Student: The target is a DUF4219 domain-containing protein with this sequence: MTSKASLNALAPSVFDGINYQVWDVCMEAYLDASDLWEVVSEEYEVPPLSNNPTMAQIKLHNEMRQRKSKAKASLFAVVSSTIFTRIITLKTANEIWNFLKKEYEGNE

The starting binder is this nanobody: QVQLVESGGALVQPGGSLRLSCAASGFTSRSGIMRWYRQAPGKEREWVAGIYKYKNAASYEDSVEGRFTISRDDARNTVYLQMNSLKPEDTAVYYCTKYKPGGPPGLGGRYWGQGTQVTVSS

Computed backbone of the complex, before any changes:
């Protein structure tokens, strides 16, 4: 059977510092399909709650906060142990993404 | 080509309304946050409103909350700013922005439109 679900569901191969351009394109597509690219691609600020928020507003706020954590965890899951030690202290997915781009884009 | 085109600016009296549009092209359909900024004469550019792709969540600068509404039409890759109860202090050039990875380094990776002038005076 064709593996349509595997193409849509699977993260790219673990990034080990080689072929950044390929990993970048694949990871961007994965994050976009997971609805997380906007959290990674720029500084992501969850809109603050208003003074008397509705339950729907609270739920949305919490979902957006969880998306920040999920994006960071997704990036941790797709890097080698060596690279993980370099990024473990970065606080956001955006910082991790920018670090990987700065350190590995243009190598070679 | 990446392009942002604002329109809808006009001269209106205090208490009036305007709707601004920003059409984006050359961005991927998955790009998320679109924002409005404004710059009054002699002042720094300030953030006004933003809309996220996730559930069309919106946020506003305090002075416009309740009067301005941001919305988006994903099929046309266009964002709107409905401005009601306009005040003279809303007079500014209004810009829309959108981030693209690999965008202009001197602009924080953001692309900006040319702006549309809104003037509120009696």
């Amino acid at each position: 059977m064709t593996s349509k679900a595997s193409l849509n569901a699977l993260a790219p191969s673990v990034f080990d510092g080689i072929n950044y351009q390929v990993w970048d394109v694949c990871m961007e597509a994965y994050l976009d399909a997971s609805d997380l690219w906007e959290v990674v691609s720029e500084e992501y600020e969850v809109p603050p709650l208003s003074n008397n928020p509705t339950m729907a507003q609270i739920k949305l706020h919490n979902e957006m906060r969880q998306r920040k954590s999920k994006a960071k965890a997704s990036l941790f899951a797709v890097v080698s142990s060596t690279i993980f030690t370099r990024i473990i202290t970065l606080k956001t997915a955006n910082e991790i993404w920018n670090f990987l781009k700065k350190e590995y884009e243009g190598n070679e | 080509q990446v392009q942002l085109v604002e329109s809808g600016g006009a001269l209106v009296q205090p208490g009036g309304s305007l709707r601004l549009s920003c059409a984006a092209s050359g961005f991927t359909s998955r790009s998320g946050i679109m924002r409005w900024y404004r710059q009054a004469p002699g002042k720094e550019r300030e953030w006004v409103a933003g809309i996220y792709k996730y559930k069309n969540a919106a946020s506003y600068e305090d002075s416009v909350e309740g009067r301005f509404t941001i919305s988006r039409d994903d099929a046309r890759n266009t964002v709107y700013l409905q401005m009601n109860s306009l005040k003279p202090e809303d007079t500014a050039v209004y810009y829309c922005t959108k981030y693209k990875p690999g965008g202009p380094p001197g602009l924080g990776g953001r692309y900006w439109g040319q702006g549309t002038q809104v003037t509120v005076s009696s």

How does it sit on the target?

Tutor: Every structure and binding outcome here is a computational prediction, not a measurement. Residues are numbered sequentially along each chain, without an antibody scheme.

The nanobody faces a largely acidic surface. In CDR1, R30 pairs with target E28 and D32, I33 rests on target E38 and E42, and R35 pairs with that same E42. CDR2 hydrogen-bonds to target E38 and covers a nonpolar patch formed by target P47, L60 and M64. From CDR3, Y99 reaches target S41 and E42.

Student: The first round is Y54R. Binder Y54 lies against target L60, M64 and R67, and hydrogen-bonds to target E63 and, through its backbone, E38. What happens?

Tutor: It comes out far behind in the prediction, with no reliable pose. Arginine may fit the nonpolar patch poorly and be repelled by target R67.

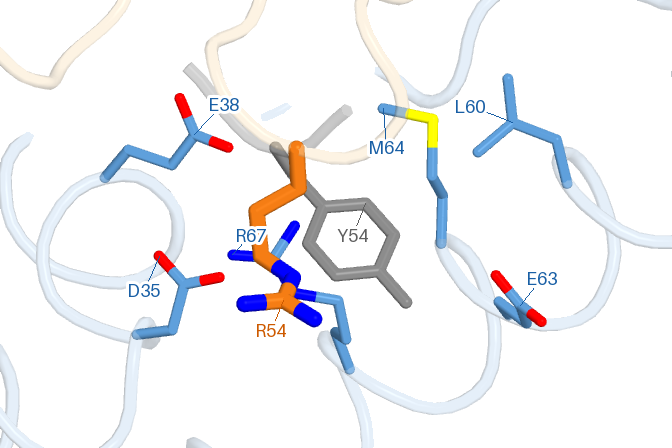
Y54R is overlaid on the earlier pose near target L60, E63, M64 and R67, with the old side chain gray, the new one orange and target residues blue. Here and below, any dashes link polar atoms that lie close in one sampled model; the text goes by what most predictions agree on, which may be fewer bonds.

Student: What about I33L+Y54F+K55G? I33 touches target E38 and E42, Y54 bonds to target E63, and K55 contacts target L60 and forms a salt bridge with E63.

Tutor: Predicted affinity is much lower, and the binder's placement is uncertain. Losing the hydroxyl and the lysine removes both polar links to target E63, a plausible cause, though the three changes cannot be separated.

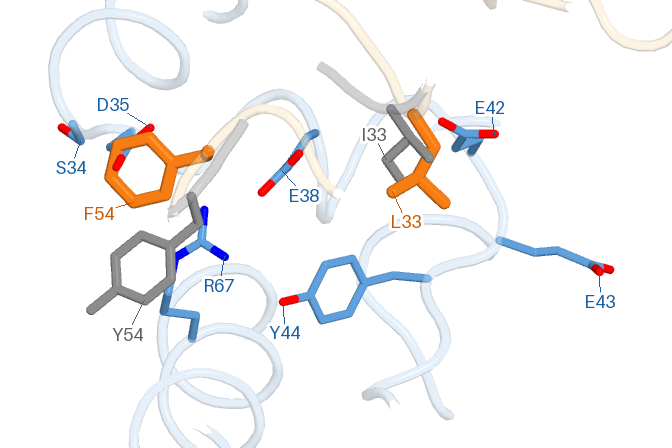
Y54F and I33L are overlaid on the earlier pose near target E38, E42 and R67.

Student: And K55P alone, replacing the lysine that meets target L60 and E63?

Tutor: It is predicted to impair binding. No dependable pose emerges, but proline cannot make the salt bridge and may also distort CDR2.

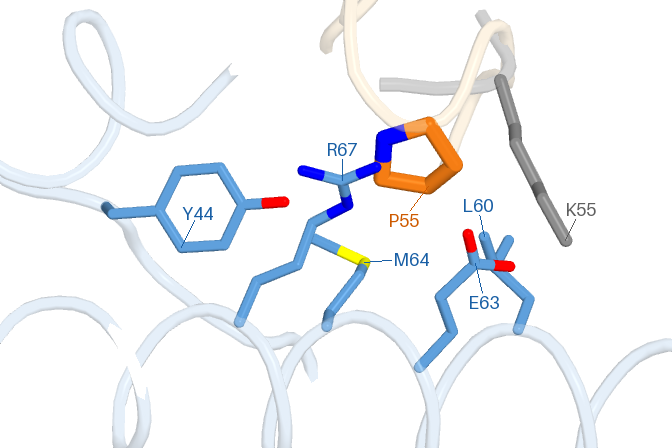
K55P is shown with target L60, E63 and M64.

Student: Next is Y52G+S59Y+Y99H. Y52 contacts target E38, Y44, P47 and M64 and bonds to the E45 backbone. S59 touches target P47, and Y99 meets target S41 and E42.

Tutor: This comes out behind in the prediction, without a trustworthy pose. Stripping away the well-connected Y52 ring is a likely cost, although either other change could contribute.

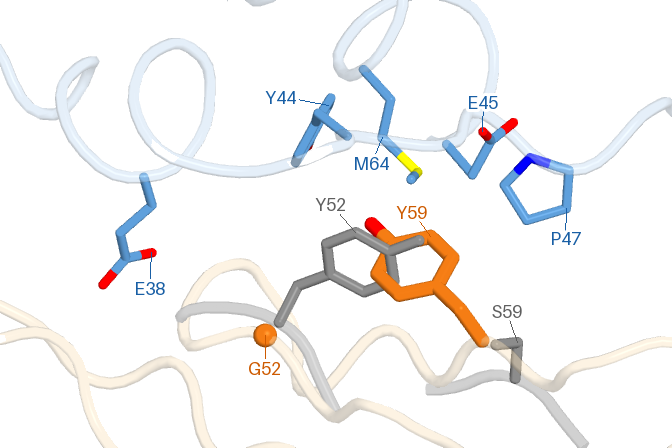
Y52G and S59Y are shown with target Y44, E45, P47 and M64.

Student: How does K55F fare, putting a ring where lysine meets target L60 and E63?

Tutor: Predicted affinity is far lower, and the pose is unresolved. Phenylalanine and proline both lack the positive charge, which suggests that pairing with target E63 matters more here than nonpolar contact.

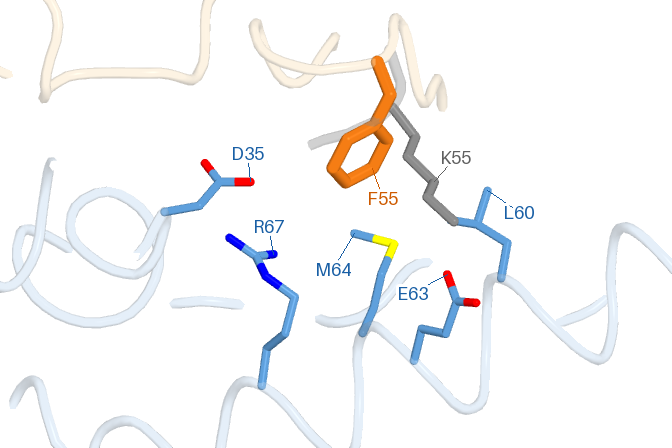
K55F is overlaid on the earlier pose beside target L60 and E63.

Student: Then R30L+Y54G+P101W? R30 meets target E28, D32 and W37, Y54 lies on target L60, M64 and R67, and P101 in CDR3 only grazes target S41.

Tutor: The combination is predicted to impair binding severely. With no credible pose, I can only infer that lost salt bridges, a missing ring or the added tryptophan bulk are responsible.

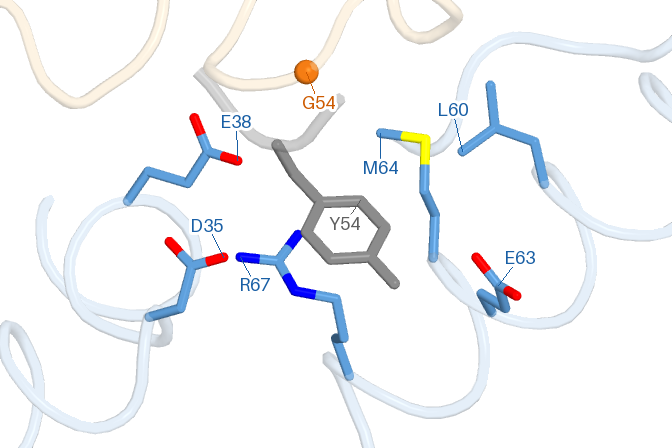
Y54G is overlaid on the earlier pose near target L60, M64 and R67.

Student: What of I33L+Y54V? I33 sits on target E38 and E42, and Y54 reaches target L60, E63, M64 and R67.

Tutor: It falls far behind in the prediction and cannot be placed reliably. Valine probably lacks tyrosine's reach, and its side chain cannot hydrogen-bond. The leucine's share is unknown.

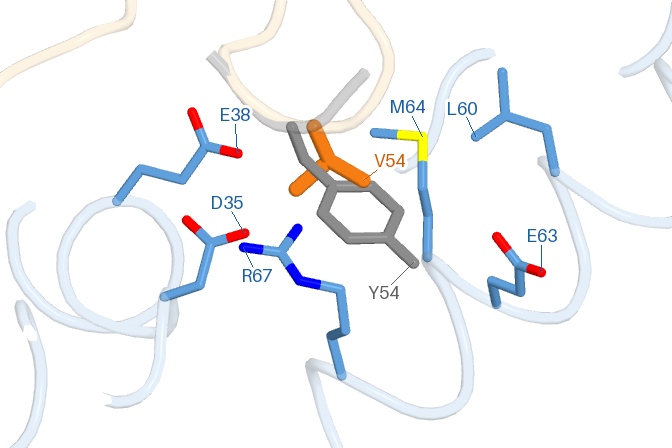
Y54V is overlaid on the earlier pose near target E63, M64 and R67.

Student: And G32S+Y54F+A57I? Binder G32 brushes target E38, Y54 bonds to target E63, and A57 rests against target L60 and M64.

Tutor: Predicted affinity is lower, so the starting sequence remains the best design so far. The pose is uncertain. The missing hydroxyl could matter, as could crowding where isoleucine replaces the small alanine.

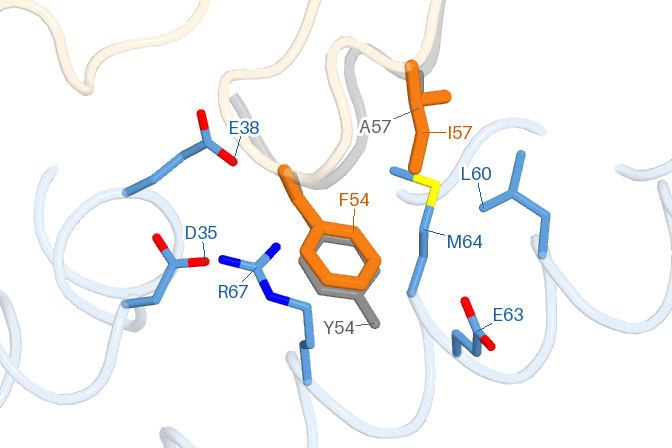
Y54F and A57I are shown with target L60, E63 and M64.

Student: Now S31L+S59F. S31 in CDR1 has no consistent target contact, and S59 in CDR2 touches target P47.

Tutor: This comes out far ahead in the prediction and becomes the best design so far. L31 makes no steady contact either, while F59 spans target P47 and M64. Elsewhere, Y99 gains a hydrogen bond to target N98 and R110 a salt bridge to target E43, while R30 loses its packing against target D32. Fuller coverage of the nonpolar patch may help, but neither change is tested alone.

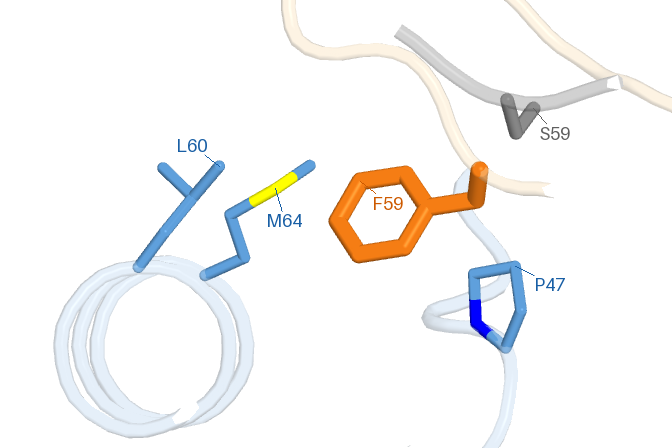
S59F is shown with target P47, L60 and M64.

Student: On that design, what does Y54D do? It replaces the ring beside target L60, E63, M64 and R67.

Tutor: It is predicted to impair binding greatly. The pose shifts, and D54 keeps the backbone bond to target E38 and pairs with target R67, but sits close to the target's acidic D35 and E38. Repulsion and lost packing probably outweigh the new salt bridge.

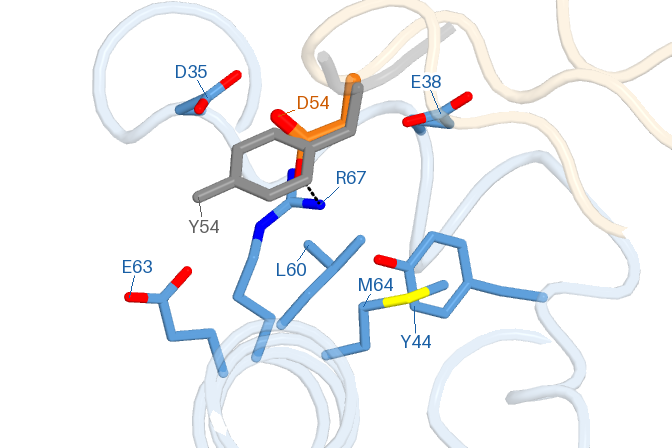
Y54D is shown with target D35, E38 and R67.

Student: Next comes F59S+Y99K+G108Y. F59 covers target P47 and M64. Y99 now contacts target S41, E42 and E43 and hydrogen-bonds to N94 and N98. Binder G108 has no steady contact.

Tutor: Predicted affinity is lower. S59 keeps only target P47, K99 keeps only target E42, and Y108 finds no stable partner. R35 gains a salt bridge to target E42, while R110 loses its own to target E43. The smaller footprint at 59 and 99 may explain the decline.

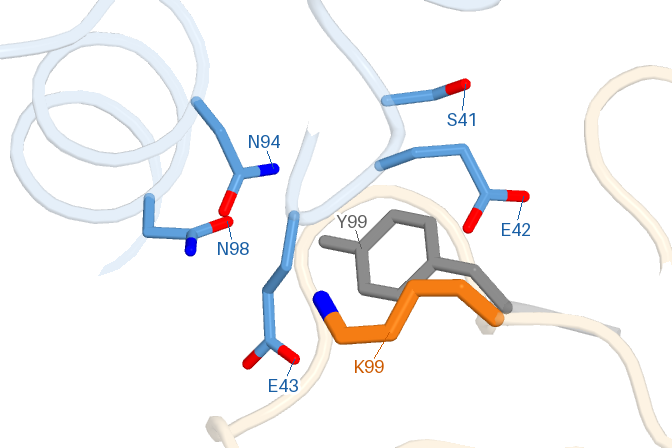
Y99K is shown near target E42, N94 and N98, with the old binder laid onto the new pose.

Student: What about G32R? That CDR1 glycine makes only glancing contact with target E42.

Tutor: It is predicted to improve binding and is carried forward. R32 lies against target E38 and E42. Its long side chain probably fills unused space, with a charge that suits the acidic surroundings.

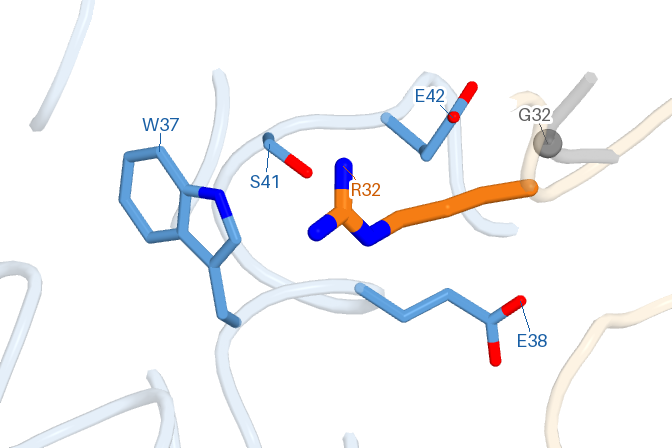
G32R is shown with target E38 and E42.

Student: And F59S+G103S? F59 lies on target P47 and M64, while G103 in CDR3 grazes target N98.

Tutor: Predicted affinity is about the same, so the pair is not kept. S59 loses target M64, S103 makes a backbone hydrogen bond to target N98, and P105 settles against target E43. Either gains offset the loss, or the F59 ring matters little here.

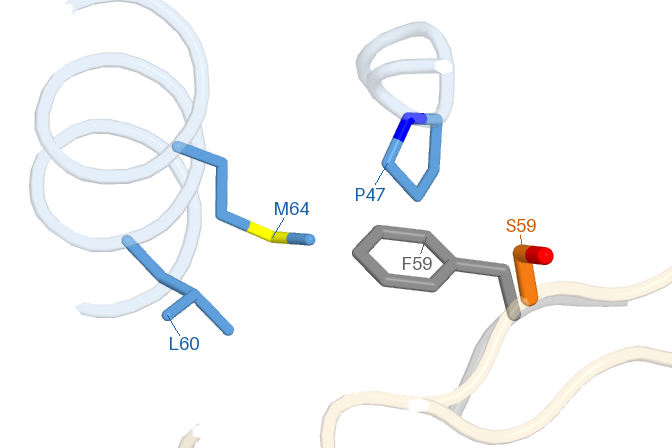
F59S is shown with target P47 and M64.

Student: What does F59I alone do at that contact with target P47 and M64?

Tutor: It comes out level in the prediction, and F59 stays. I59 touches both residues, while binder D62 gains contact with target S50 and binder E65 bonds to target Q57. The position apparently does not require an aromatic ring.

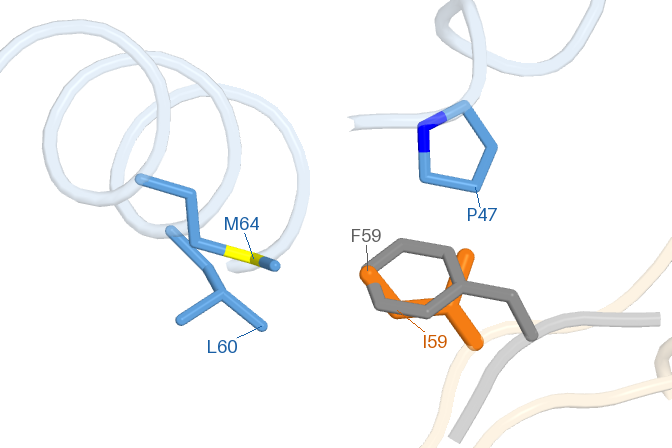
F59I is shown with target P47, L60 and M64.

Student: Then Y52G+G102P+P105E? Y52 lies against target Y44 and M64 and bonds to the E45 backbone. G102 brushes target N98, and P105 brushes target E43 and E95.

Tutor: Predicted affinity is much lower, with no reliable pose. Both combinations containing Y52G fall behind, hinting that this ring matters. However, proline could also strain CDR3, and E105 brings negative charge toward two target acids.

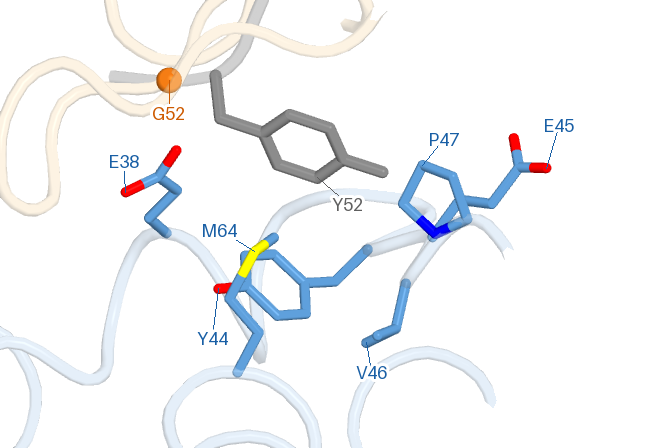
Y52G is shown with target Y44, E45 and M64.

Student: How about Y99N? The tyrosine spans target S41, E42, E43 and N94, with hydrogen bonds to N94 and N98.

Tutor: It lands far behind in the prediction. N99 touches and hydrogen-bonds to target E42 only, and R32 loses its packing there. Asparagine seems too short to bridge from that target loop to the helix carrying N94 and N98.

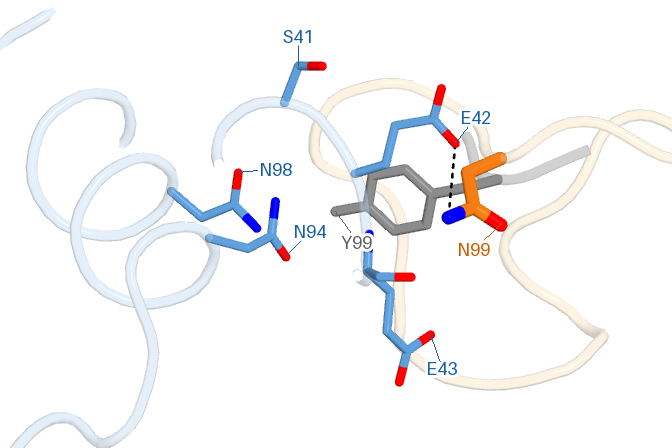
Y99N is shown with target E42, N94 and N98.

Student: Next is R32G+F59S+Y99K. R32 rests on target E38 and E42, F59 on target P47 and M64, and Y99 makes that bridge.

Tutor: This is predicted to impair binding sharply. G32 hardly reaches its neighbours, S59 keeps only target P47, and K99 meets just target E42 and E43. R110 loses its salt bridge, and contacts gained by binder R30, Y54 and K55 apparently cannot compensate. Each change thins the interface, so none can be singled out.

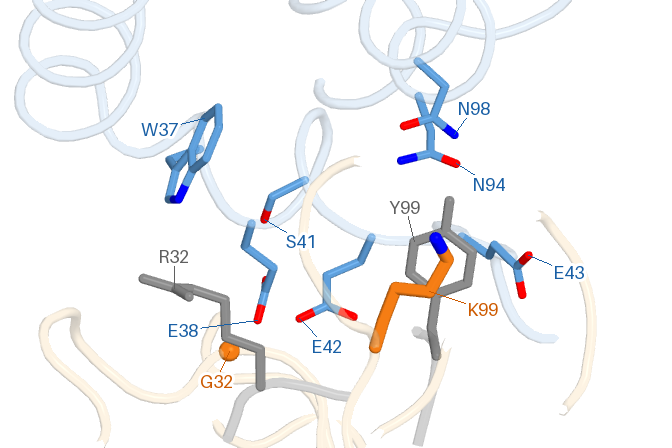
Y99K and R32G are shown with target E38, E42, E43 and N94.

Student: What about S29Y+G103S+P105H? S29 in CDR1 has no steady contact, G103 skims target N98, and P105 skims target E43 and E95.

Tutor: Predicted affinity is higher, making this the best design so far. Y29 has no lasting contact and S103 only grazes target N98, but H105 nestles against target E43, N94 and E95 and hydrogen-bonds to N94. Y99 gives up target S41. The contacts point to histidine as the likeliest contributor, though no variant isolates it.

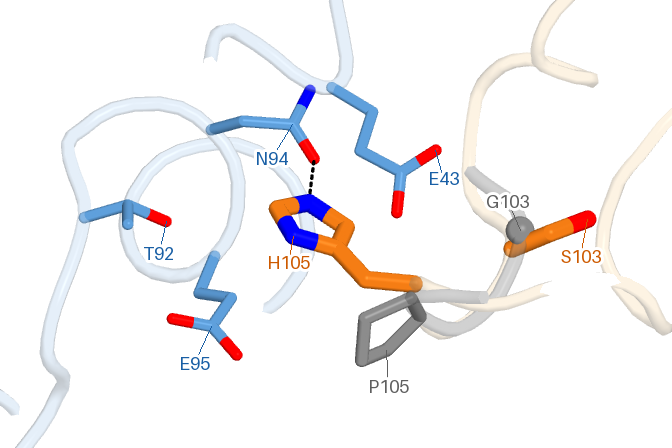
P105H and G103S are shown with target E43, N94 and E95.

Student: And Y99R? Here Y99 lies on target E42, E43 and N94 and bonds to N94 and N98.

Tutor: It comes out far behind in the prediction. The pose shifts, leaving R99 in faint contact with target W37, S41 and E42. Binder R32 loses packing and I33 a backbone bond at target E42, and H105 loses target E43. Positive charge seems no substitute for tyrosine's shape and hydrogen bonding.

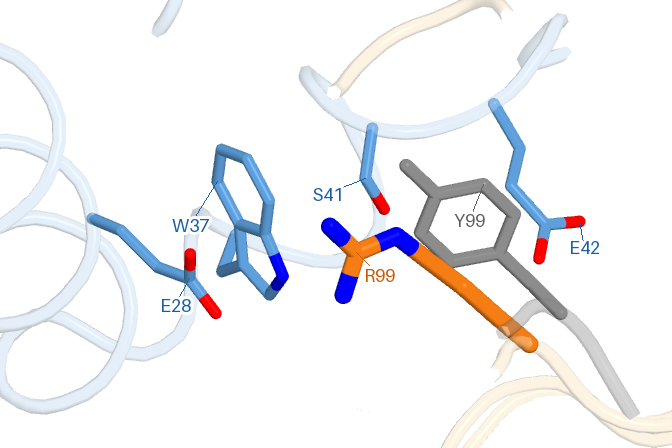
Y99R is shown near target W37, S41 and E42, with the old binder laid onto the new pose.

Student: Which design is best overall?

Tutor: The one carrying S29Y+S31L+G32R+S59F+G103S+P105H. Its predicted affinity is far higher than the starting design's, and its interface is modelled with confidence. Its sequence is: QVQLVESGGALVQPGGSLRLSCAASGFTYRLRIMRWYRQAPGKEREWVAGIYKYKNAAFYEDSVEGRFTISRDDARNTVYLQMNSLKPEDTAVYYCTKYKPGSPHGLGGRYWGQGTQVTVSS

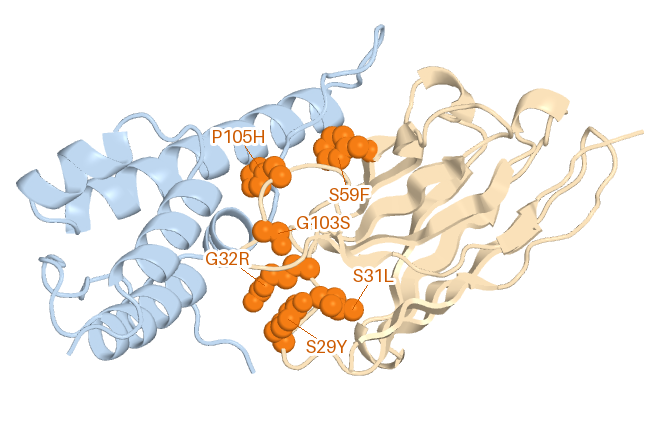
The final complex is shown with the target pale blue, the binder pale orange and side chains that differ from the start as orange spheres.

Student: So what does this target want from a binder?

Tutor: The predictions favor tyrosines at binder positions 54 and 99, each combining packing with hydrogen bonds: Y54 on the target helix from L60 to R67, and Y99 between target E42 and N98. They also favor K55 opposite target E63 and, less directly, Y52 against target Y44 and M64.

Around that core, they favor arginine at 32 beside target E38 and E42, where it also pairs with target D32 in the final model. Phenylalanine or isoleucine suits position 59, over target P47 and M64, and histidine probably suits 105, beside target N94. Binder K98 and R110 add salt bridges to target E42 and E43.

They argue against shrinking those tyrosines, removing the charge at 55, or putting charged residues at 54 or 99. Even on this acidic surface, added positive charge is favored where it fills a gap, and disfavored where it displaces a well-fitted ring.